Shaping an antibody against a YcfA family protein

A leucine sits on a loop between two strands of the target, a YcfA family protein, with a glycine on one side and another leucine on the other. The binder is an antibody Fv. Every structure and binding effect described here is a computational prediction, not a measurement.

Target: MSNKLLPVPRRELIRRLGKLGFVGPFPGAGHEYMSRGLLEVRIPNPHGSDISTALLQKILKRAGISREEWFDTD

Starting design: VH: QVQLVQSGAEVKKPGSSVKVSCKASGGTISKHTLSWVRQAPGQGLEWMGGILSSFGIINYAQKFQGRVTITADESTSTAYMELSSLRSEDTAVYYCARLPFRYGNFFDIWGQGTMVTVSS VL: DIQMTQSPSTLSASVGDRVTITCRASRDILNFLAWYQQKPGKAPKLLIYLADTLESGVPSRFSGSGSGTEFTLTISSLQPDDFATYYCQQAYKTPPATFGGGTKVEIK

Computed backbone of the complex, before any changes:
Amino acid sequence: MSNKLLPVPRRELIRRLGKLGFVGPFPGAGHEYMSRGLLEVRIPNPHGSDISTALLQKILKRAGISREEWFDTD
Amino acid sequence: QVQLVQSGAEVKKPGSSVKVSCKASGGTISKHTLSWVRQAPGQGLEWMGGILSSFGIINYAQKFQGRVTITADESTSTAYMELSSLRSEDTAVYYCARLPFRYGNFFDIWGQGTMVTVSS
Amino acid sequence: DIQMTQSPSTLSASVGDRVTITCRASRDILNFLAWYQQKPGKAPKLLIYLADTLESGVPSRFSGSGSGTEFTLTISSLQPDDFATYYCQQAYKTPPATFGGGTKVEIK
């Protein structure tokens, strides 16, 4: 049974990406990013709001992270 | 379980090119960053570049920009590194090495190395 | 780019000795540091990642410590199999991966 993606705070995104081997956040042009190997993933700044499910899905796809891997970090 | 097997030793003349292969057996290369690291005789380890073929990403160390070309053939699970305009200073053992999927930017599996000797 | 400085460059020791190797980073790399062992004619082998976590199959006599800019690799009781060259590597901001200059552990 797969769980549905839920919005998460920015700090939770960073924490879970860290568990998956991403390093950062680092300053970048316009936005901070985290990296793993040659992958760089832009970290949104929603100014206190959660990162939406739609945006989270795009981030995970860019990061090469499956739903299973994401849920294993909770 | 996964092994990286590299092509054999080569002797090259200055000004020529060399192309070293690195084949993954027991696994795939497409989702892992595969890097090339060289070691000149009696010296340390020097990162040359890497490829993450599933995302179409290639990165070269600035020192080698313009002389190195890294490619991959996913159908054969083989990566290639080509170094052109060879000089005697390019004499080294060339390794391919894999980053783990989950633990950051560490090289968990290395090929056996390929000795490239550049001499006239 | 982050520079890594290892010391000593060469270390002579006897079987049973406690051996300590240090690695310094040019800036704060938190705990993103790896240690590799390399024997002559062989590829490097990952020993420790994230400063203090042993890779699977690595003997418990190996340990790592440190954070920030200073890190150590310790072999609590040197064995004949441990005579090799050891490299540190920063894993904080890559590419490029940056390695220390190496420490050769020789038999006394």

Numbering is sequential along each chain. Antibody residues are marked VH or VL, and all others belong to the target. At the start, CDR-H1, CDR-H2 and CDR-L3 gather around that loop leucine, Leu38, while VL also covers Val23 and Phe26. Each mutant is made from the current lead and compared with it.

Q: For predicted binding, is VL phenylalanine 32 to leucine an upgrade or a downgrade?

A: Neither, so the starting design stays. Both side chains rest against Val23 from CDR-L1, suggesting that this contact needs no aromatic ring. A salt bridge also appears between VH Arg102 and Glu69, without a net gain.

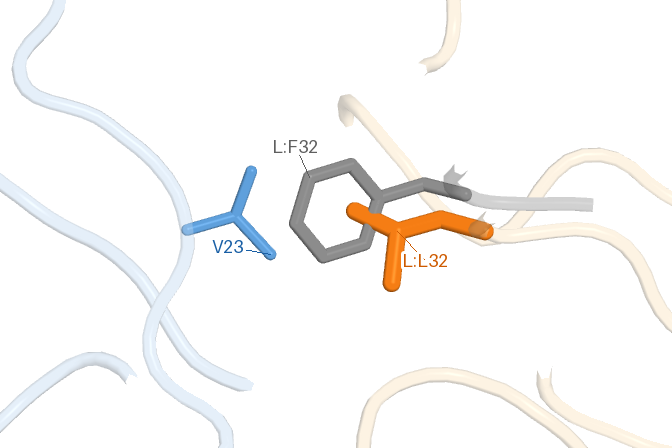
VL phenylalanine 32 to leucine beside Val23, with the old side chain gray, the new one orange and the target blue. These views use one predicted model apiece and draw its polar contacts as dashes; only those that persist from model to model count as bonds in the text.

Q: What is the verdict on VH isoleucine 57 to leucine: tighter, looser or the same?

A: Tighter, as predicted, and it becomes the current lead. Both residues meet Leu38 and Leu39 from CDR-H2, so the contacts do not explain the gain. Leucine branches farther from the backbone and may fit this hydrophobic pair more comfortably.

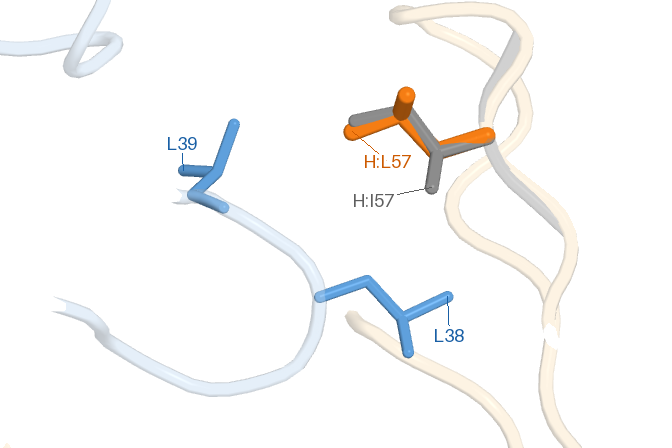
VH isoleucine 57 to leucine, with Leu38 and Leu39.

Q: Would VH arginine 102 to glutamine, VL tyrosine 92 to lysine and VL proline 95 to isoleucine cost the antibody grip?

A: Yes, a large predicted loss, with no reliable binding pose. In the current lead, VH Arg102 pairs with Glu69, VL Tyr92 covers Val23 and Phe26, and VL Pro95 meets Leu38. The mutant gives up a salt bridge, puts charge beside hydrophobic residues and probably loosens CDR-L3, and any of these could matter.

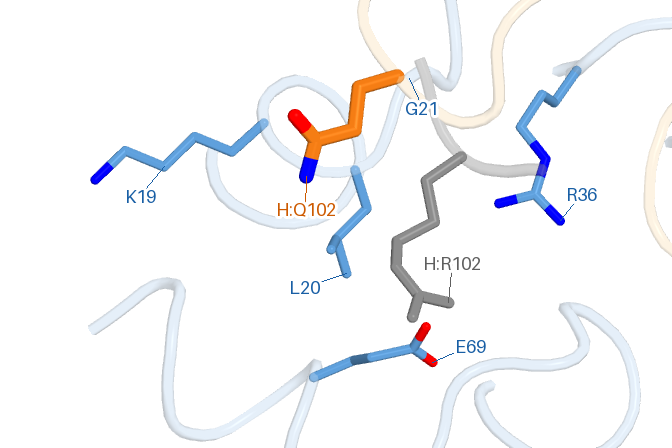
VH arginine 102 to glutamine, with Gly21, Arg36 and Glu69.

Q: Are VH glycine 50 to leucine, VH asparagine 59 to tyrosine and VL phenylalanine 32 to tyrosine together an upgrade or a downgrade?

A: A large predicted downgrade, leaving no dependable pose. VH Gly50 and VH Asn59 only graze Leu38, so enlarging both may crowd it. The effect of adding a hydroxyl near Val23 cannot be separated out.

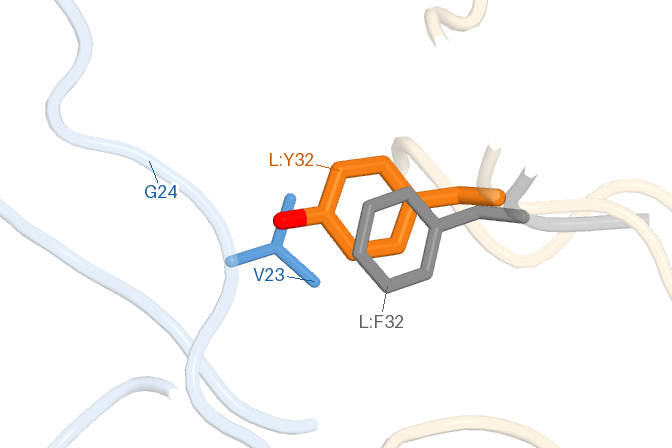
VL phenylalanine 32 to tyrosine, with Val23 and Gly24.

Q: Is binding tighter, looser or the same with VH phenylalanine 55 to leucine, VH arginine 102 to asparagine and VL threonine 94 to serine?

A: Looser in the model. The smaller VH Leu55 keeps Leu39 but loses Gly64, VH Asn102 cannot keep the Glu69 salt bridge, and VH Leu52 slips off Leu38. VL Ser94 brushes Ser35 and Gly37 much as threonine does. Thinner packing and the lost charge pair are both plausible causes.

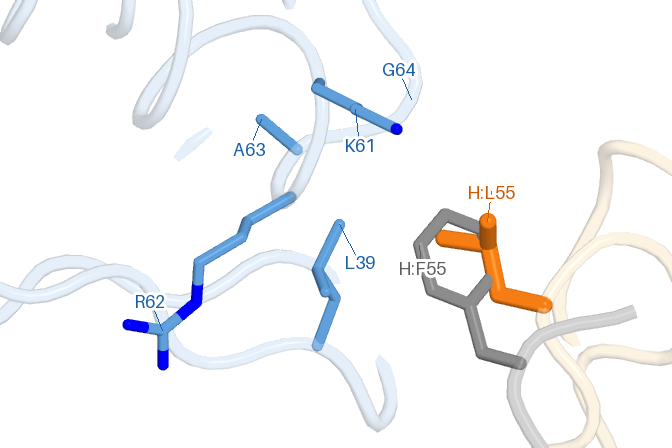
VH phenylalanine 55 to leucine, with Leu39, Ala63 and Gly64.

Q: Would grip suffer with VH threonine 33 to tyrosine, VH phenylalanine 101 to valine and VL lysine 93 to threonine?

A: Yes, severely by prediction, and the pose becomes uncertain. In the current lead, VH Thr33 lies against Leu38, VH Phe101 skims Arg36 and Glu69, and VL Lys93 leans on Phe26. Tyrosine may be too bulky beside Leu38, while the other substitutions shorten the antibody's reach.

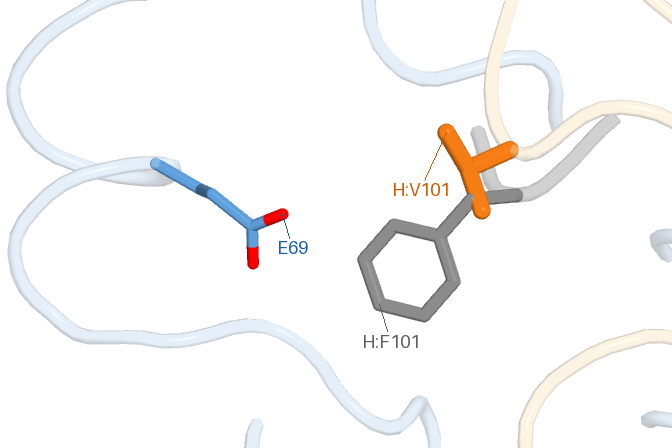
VH phenylalanine 101 to valine near Glu69, with the mutant laid onto the earlier design's pose.

Q: Upgrade or downgrade: VH glycine 50 to valine, VH phenylalanine 55 to histidine and VH asparagine 59 to methionine?

A: A predicted downgrade. VH Val50 now presses on Leu38, but VH Thr33 and VH Leu52 lose it, and VH Met59 hardly reaches it. VH His55 keeps Leu39 but not Gly64, and VH Leu57 leaves Leu39. Despite small gains elsewhere, filling one gap may displace established contacts.

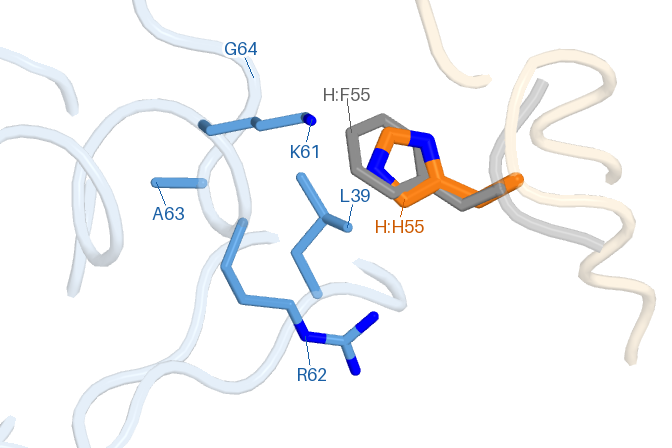
VH phenylalanine 55 to histidine, with Leu39, Ala63 and Gly64.

Q: What is the verdict on VH leucine 57 to isoleucine, VH tyrosine 103 to glutamate and VH glycine 104 to glutamate?

A: Far looser by prediction, with no convincing pose. The first substitution undoes the earlier gain at Leu38 and Leu39. In CDR-H3, VH Tyr103 has no steady contact and VH Gly104 just brushes Gly21. Adjacent negative charges may be costly beside this uncharged loop, as may losing glycine.

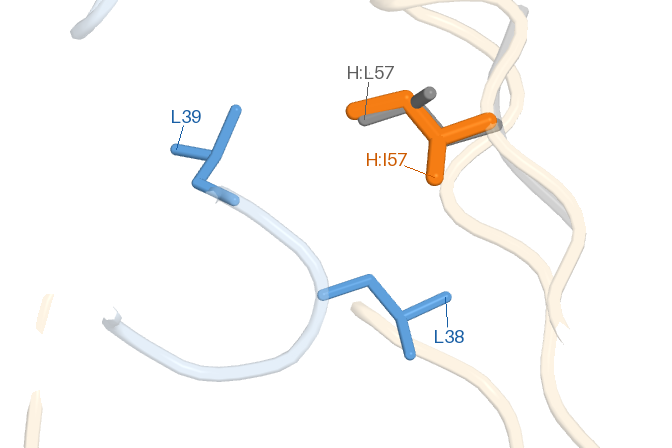
VH leucine 57 to isoleucine, with Leu38 and Leu39.

Q: Would VH threonine 33 to valine, VH tyrosine 103 to glycine and VH asparagine 105 to aspartate weaken the hold?

A: No, the predicted hold is about the same, and the current lead stays. VH Val33 keeps Leu38 and adds Gly37, while VH Asp105 preserves the hydrogen bond to the Gly37 backbone. Removing the VH Tyr103 ring sacrifices no steady contact. VH Arg102 gains Leu20 and VH Leu52 loses Leu38, so small changes may cancel.

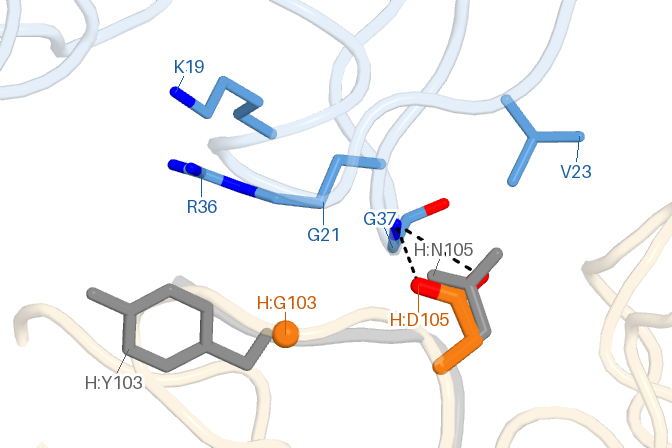
VH asparagine 105 to aspartate and VH tyrosine 103 to glycine, with Gly21, Arg36 and Gly37.

Q: Is VH lysine 31 to arginine an upgrade or a downgrade?

A: A sideways move in the model, and it is not kept. Neither positive side chain engages the target steadily from this CDR-H1 position.

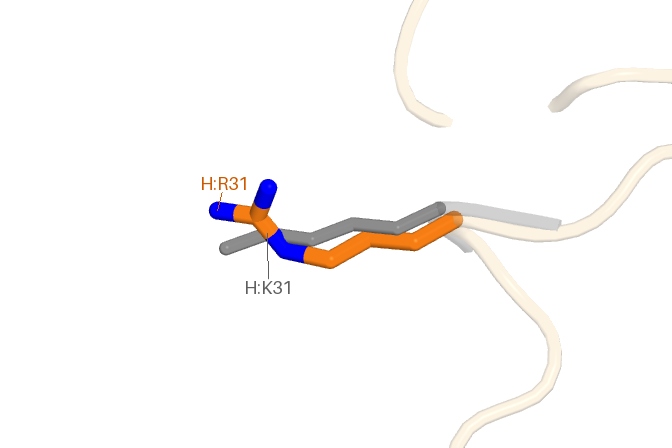
VH lysine 31 to arginine, with no target residue close enough to be drawn.

Q: Tighter, looser or the same: VH leucine 52 to isoleucine, VL phenylalanine 32 to tyrosine and VL alanine 97 to tryptophan?

A: Tighter by prediction, and all three enter the current lead. VH Ile52 keeps Leu38 and Leu39, and VL Tyr32 reaches Phe26 as well as Val23. VL Trp97 spans from CDR-L3 to Gly37, where the absence of a side chain can let a flat ring approach. VH Lys31 and VH Thr33 gain hydrogen bonds to the backbones of Gly64 and Leu38, respectively, although VH Leu57 leaves Leu38 and VL Tyr92 leaves Val23. The credit belongs to the combination.

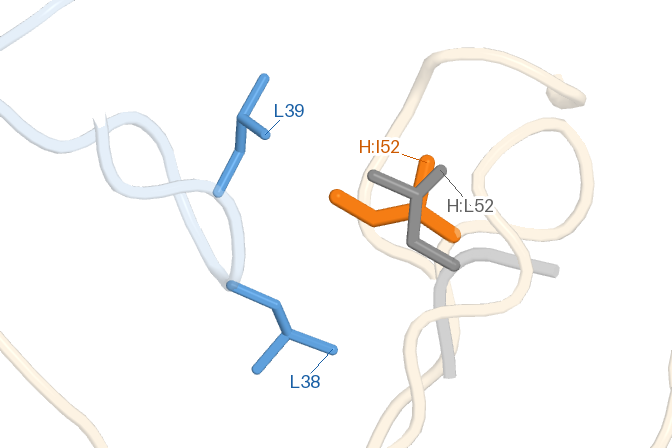
VH leucine 52 to isoleucine, with Leu38 and Leu39.

Q: Would the antibody lose grip with VH leucine 99 to histidine, VH arginine 102 to histidine and VL lysine 93 to glutamine?

A: Yes, its modelled grip loosens. VL Gln93 keeps Phe26 but loses the backbone hydrogen bond to Ser35. VH His102, like arginine, only grazes Gly21. VH His99 packs more closely on Gly37 and VH Phe101 gains a backbone bond to Gly21, so the contacts give no clear explanation.

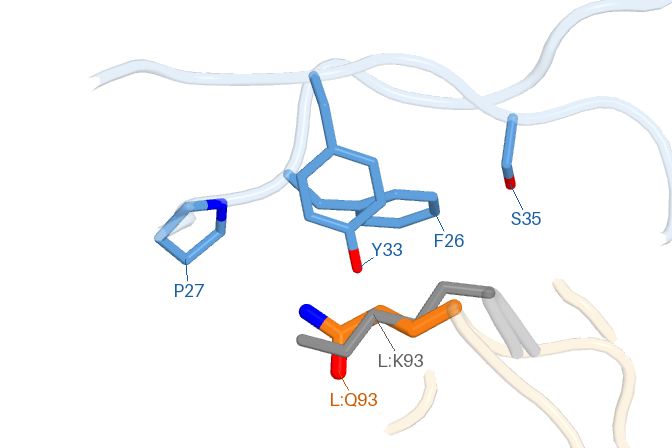
VL lysine 93 to glutamine, with Phe26, Tyr33 and Ser35.

Q: Do VH lysine 31 to leucine, VH leucine 57 to serine and VH glycine 104 to asparagine make an upgrade or a downgrade?

A: A steep predicted downgrade, without a trustworthy pose. VH Lys31 in the current lead bonds to Gly64 and pairs with Glu69, and leucine has no polar tip for either job. Serine offers Leu39 little hydrophobic surface, and asparagine adds bulk near Gly21 and Val23. All three could contribute.

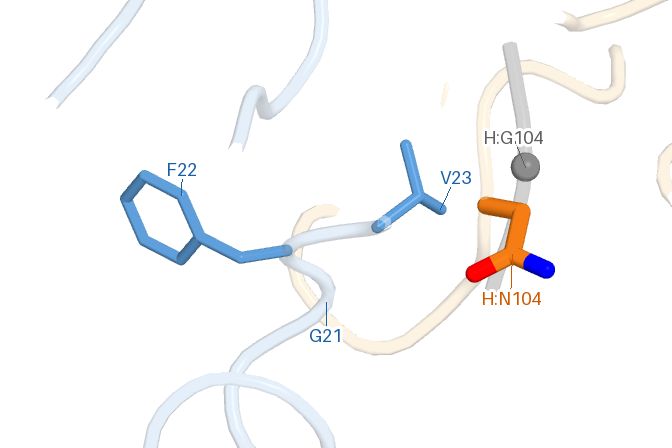
VH glycine 104 to asparagine, with Gly21, Phe22 and Val23.

Q: What is the verdict on VH phenylalanine 55 to tryptophan, VH leucine 99 to isoleucine and VL tyrosine 32 to leucine?

A: Tighter in the model, and this becomes the current lead. VH Trp55 keeps Leu39 and Gly64, adds Ala63 and hydrogen-bonds to the Arg62 backbone, as its ring NH allows. VH Ile99 still just brushes Gly37. VL Leu32 keeps Val23 but gives up Phe26, while VH Tyr103 settles onto Phe22 and Val23 and bonds to the Gly24 backbone. The smaller VL residue may make room for it, though no substitution is isolated.

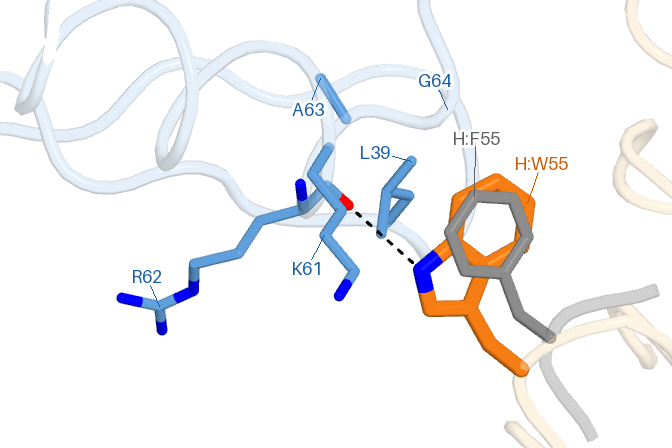
VH phenylalanine 55 to tryptophan, with Leu39, Arg62, Ala63 and Gly64.

Q: Would VH glycine 104 to alanine loosen the grip?

A: Yes, greatly, according to the prediction. The added methyl meets Val23, but VH Tyr103 loses its packing on Gly18, Phe22 and Val23. Glycine probably supplies the clearance or backbone shape CDR-H3 needs, consistent with the poor mutants carrying glutamate or asparagine here.

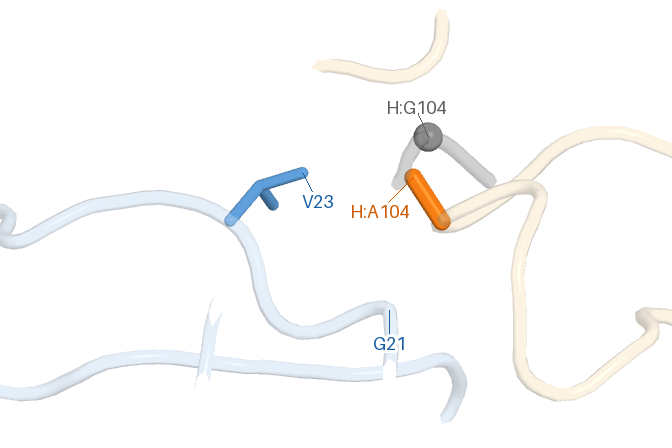
VH glycine 104 to alanine, with Gly21 and Val23.

Q: Is VL tryptophan 97 to lysine an upgrade or a downgrade?

A: A large predicted downgrade, with no settled pose. Tryptophan covers Gly37 and Leu38 in the current lead. Lysine removes that broad surface and probably brings an unpaired charge into a hydrophobic spot.

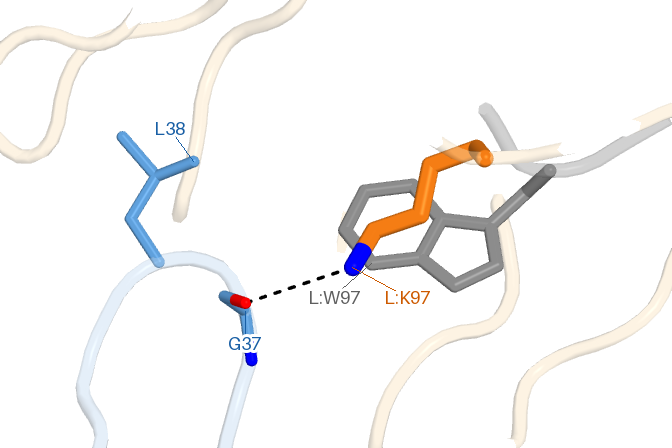
VL tryptophan 97 to lysine, with Gly37 and Leu38.

Q: Is binding tighter, looser or the same with VH tyrosine 103 to histidine?

A: Looser by prediction. The shorter histidine only skims Gly21, losing Gly18, Phe22, Val23 and the Gly24 hydrogen bond. Leu38 also trades contact with VL Trp97 for VH Leu57. Tyrosine seems to matter once it is seated, which would explain why the earlier mutant with glycine here holds level.

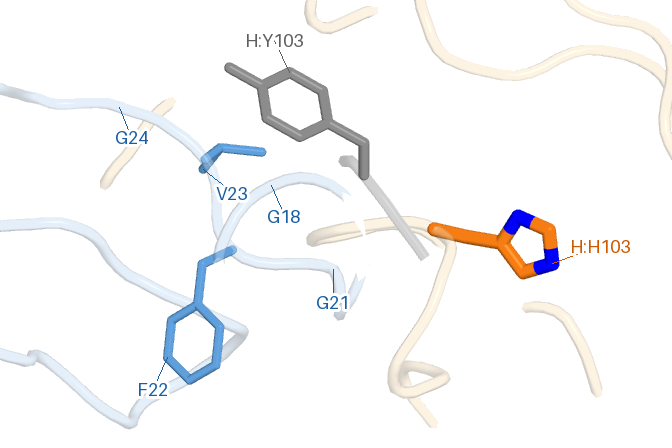
VH tyrosine 103 to histidine, with Gly18, Phe22, Val23 and Gly24.

The best design overall carries VH Ile52, VH Trp55, VH Leu57, VH Ile99, VL Leu32 and VL Trp97. It is predicted to bind far better than the start, with a confidently modelled interface.

Final design: VH: QVQLVQSGAEVKKPGSSVKVSCKASGGTISKHTLSWVRQAPGQGLEWMGGIISSWGLINYAQKFQGRVTITADESTSTAYMELSSLRSEDTAVYYCARIPFRYGNFFDIWGQGTMVTVSS VL: DIQMTQSPSTLSASVGDRVTITCRASRDILNLLAWYQQKPGKAPKLLIYLADTLESGVPSRFSGSGSGTEFTLTISSLQPDDFATYYCQQAYKTPPWTFGGGTKVEIK

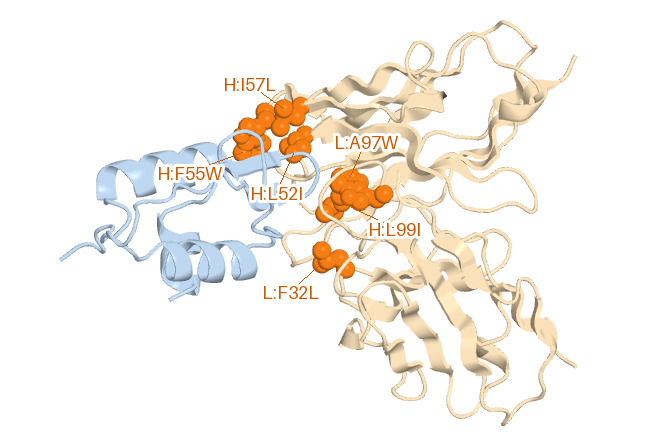
The final complex, with the target pale blue, the binder pale orange and side chains that differ from the start as orange spheres.

The predictions favor a close, largely hydrophobic fit around Gly37, Leu38 and Leu39, built from VH Ile52, VH Leu57, VL Pro95 and the broad ring of VL Trp97. A large aromatic at VH 55 extends it toward Ala63 and Gly64. On the neighboring patch, they favor VH Tyr103 over Phe22 and Val23 with glycine kept at VH 104, a hydrophobic residue at VL 32, and VL Tyr92 and VL Lys93 against Phe26. The hydrogen bonds go to the target's backbone, including those from VH Lys31, VH Thr33 and VH Asn105.

The predictions disfavor even a methyl at VH 104, lysine at VL 97 and histidine in place of the seated VH Tyr103. Less certainly, since these come only in combinations, they warn against shrinking VH 55 or crowding Leu38 from VH 33, VH 50 and VH 59.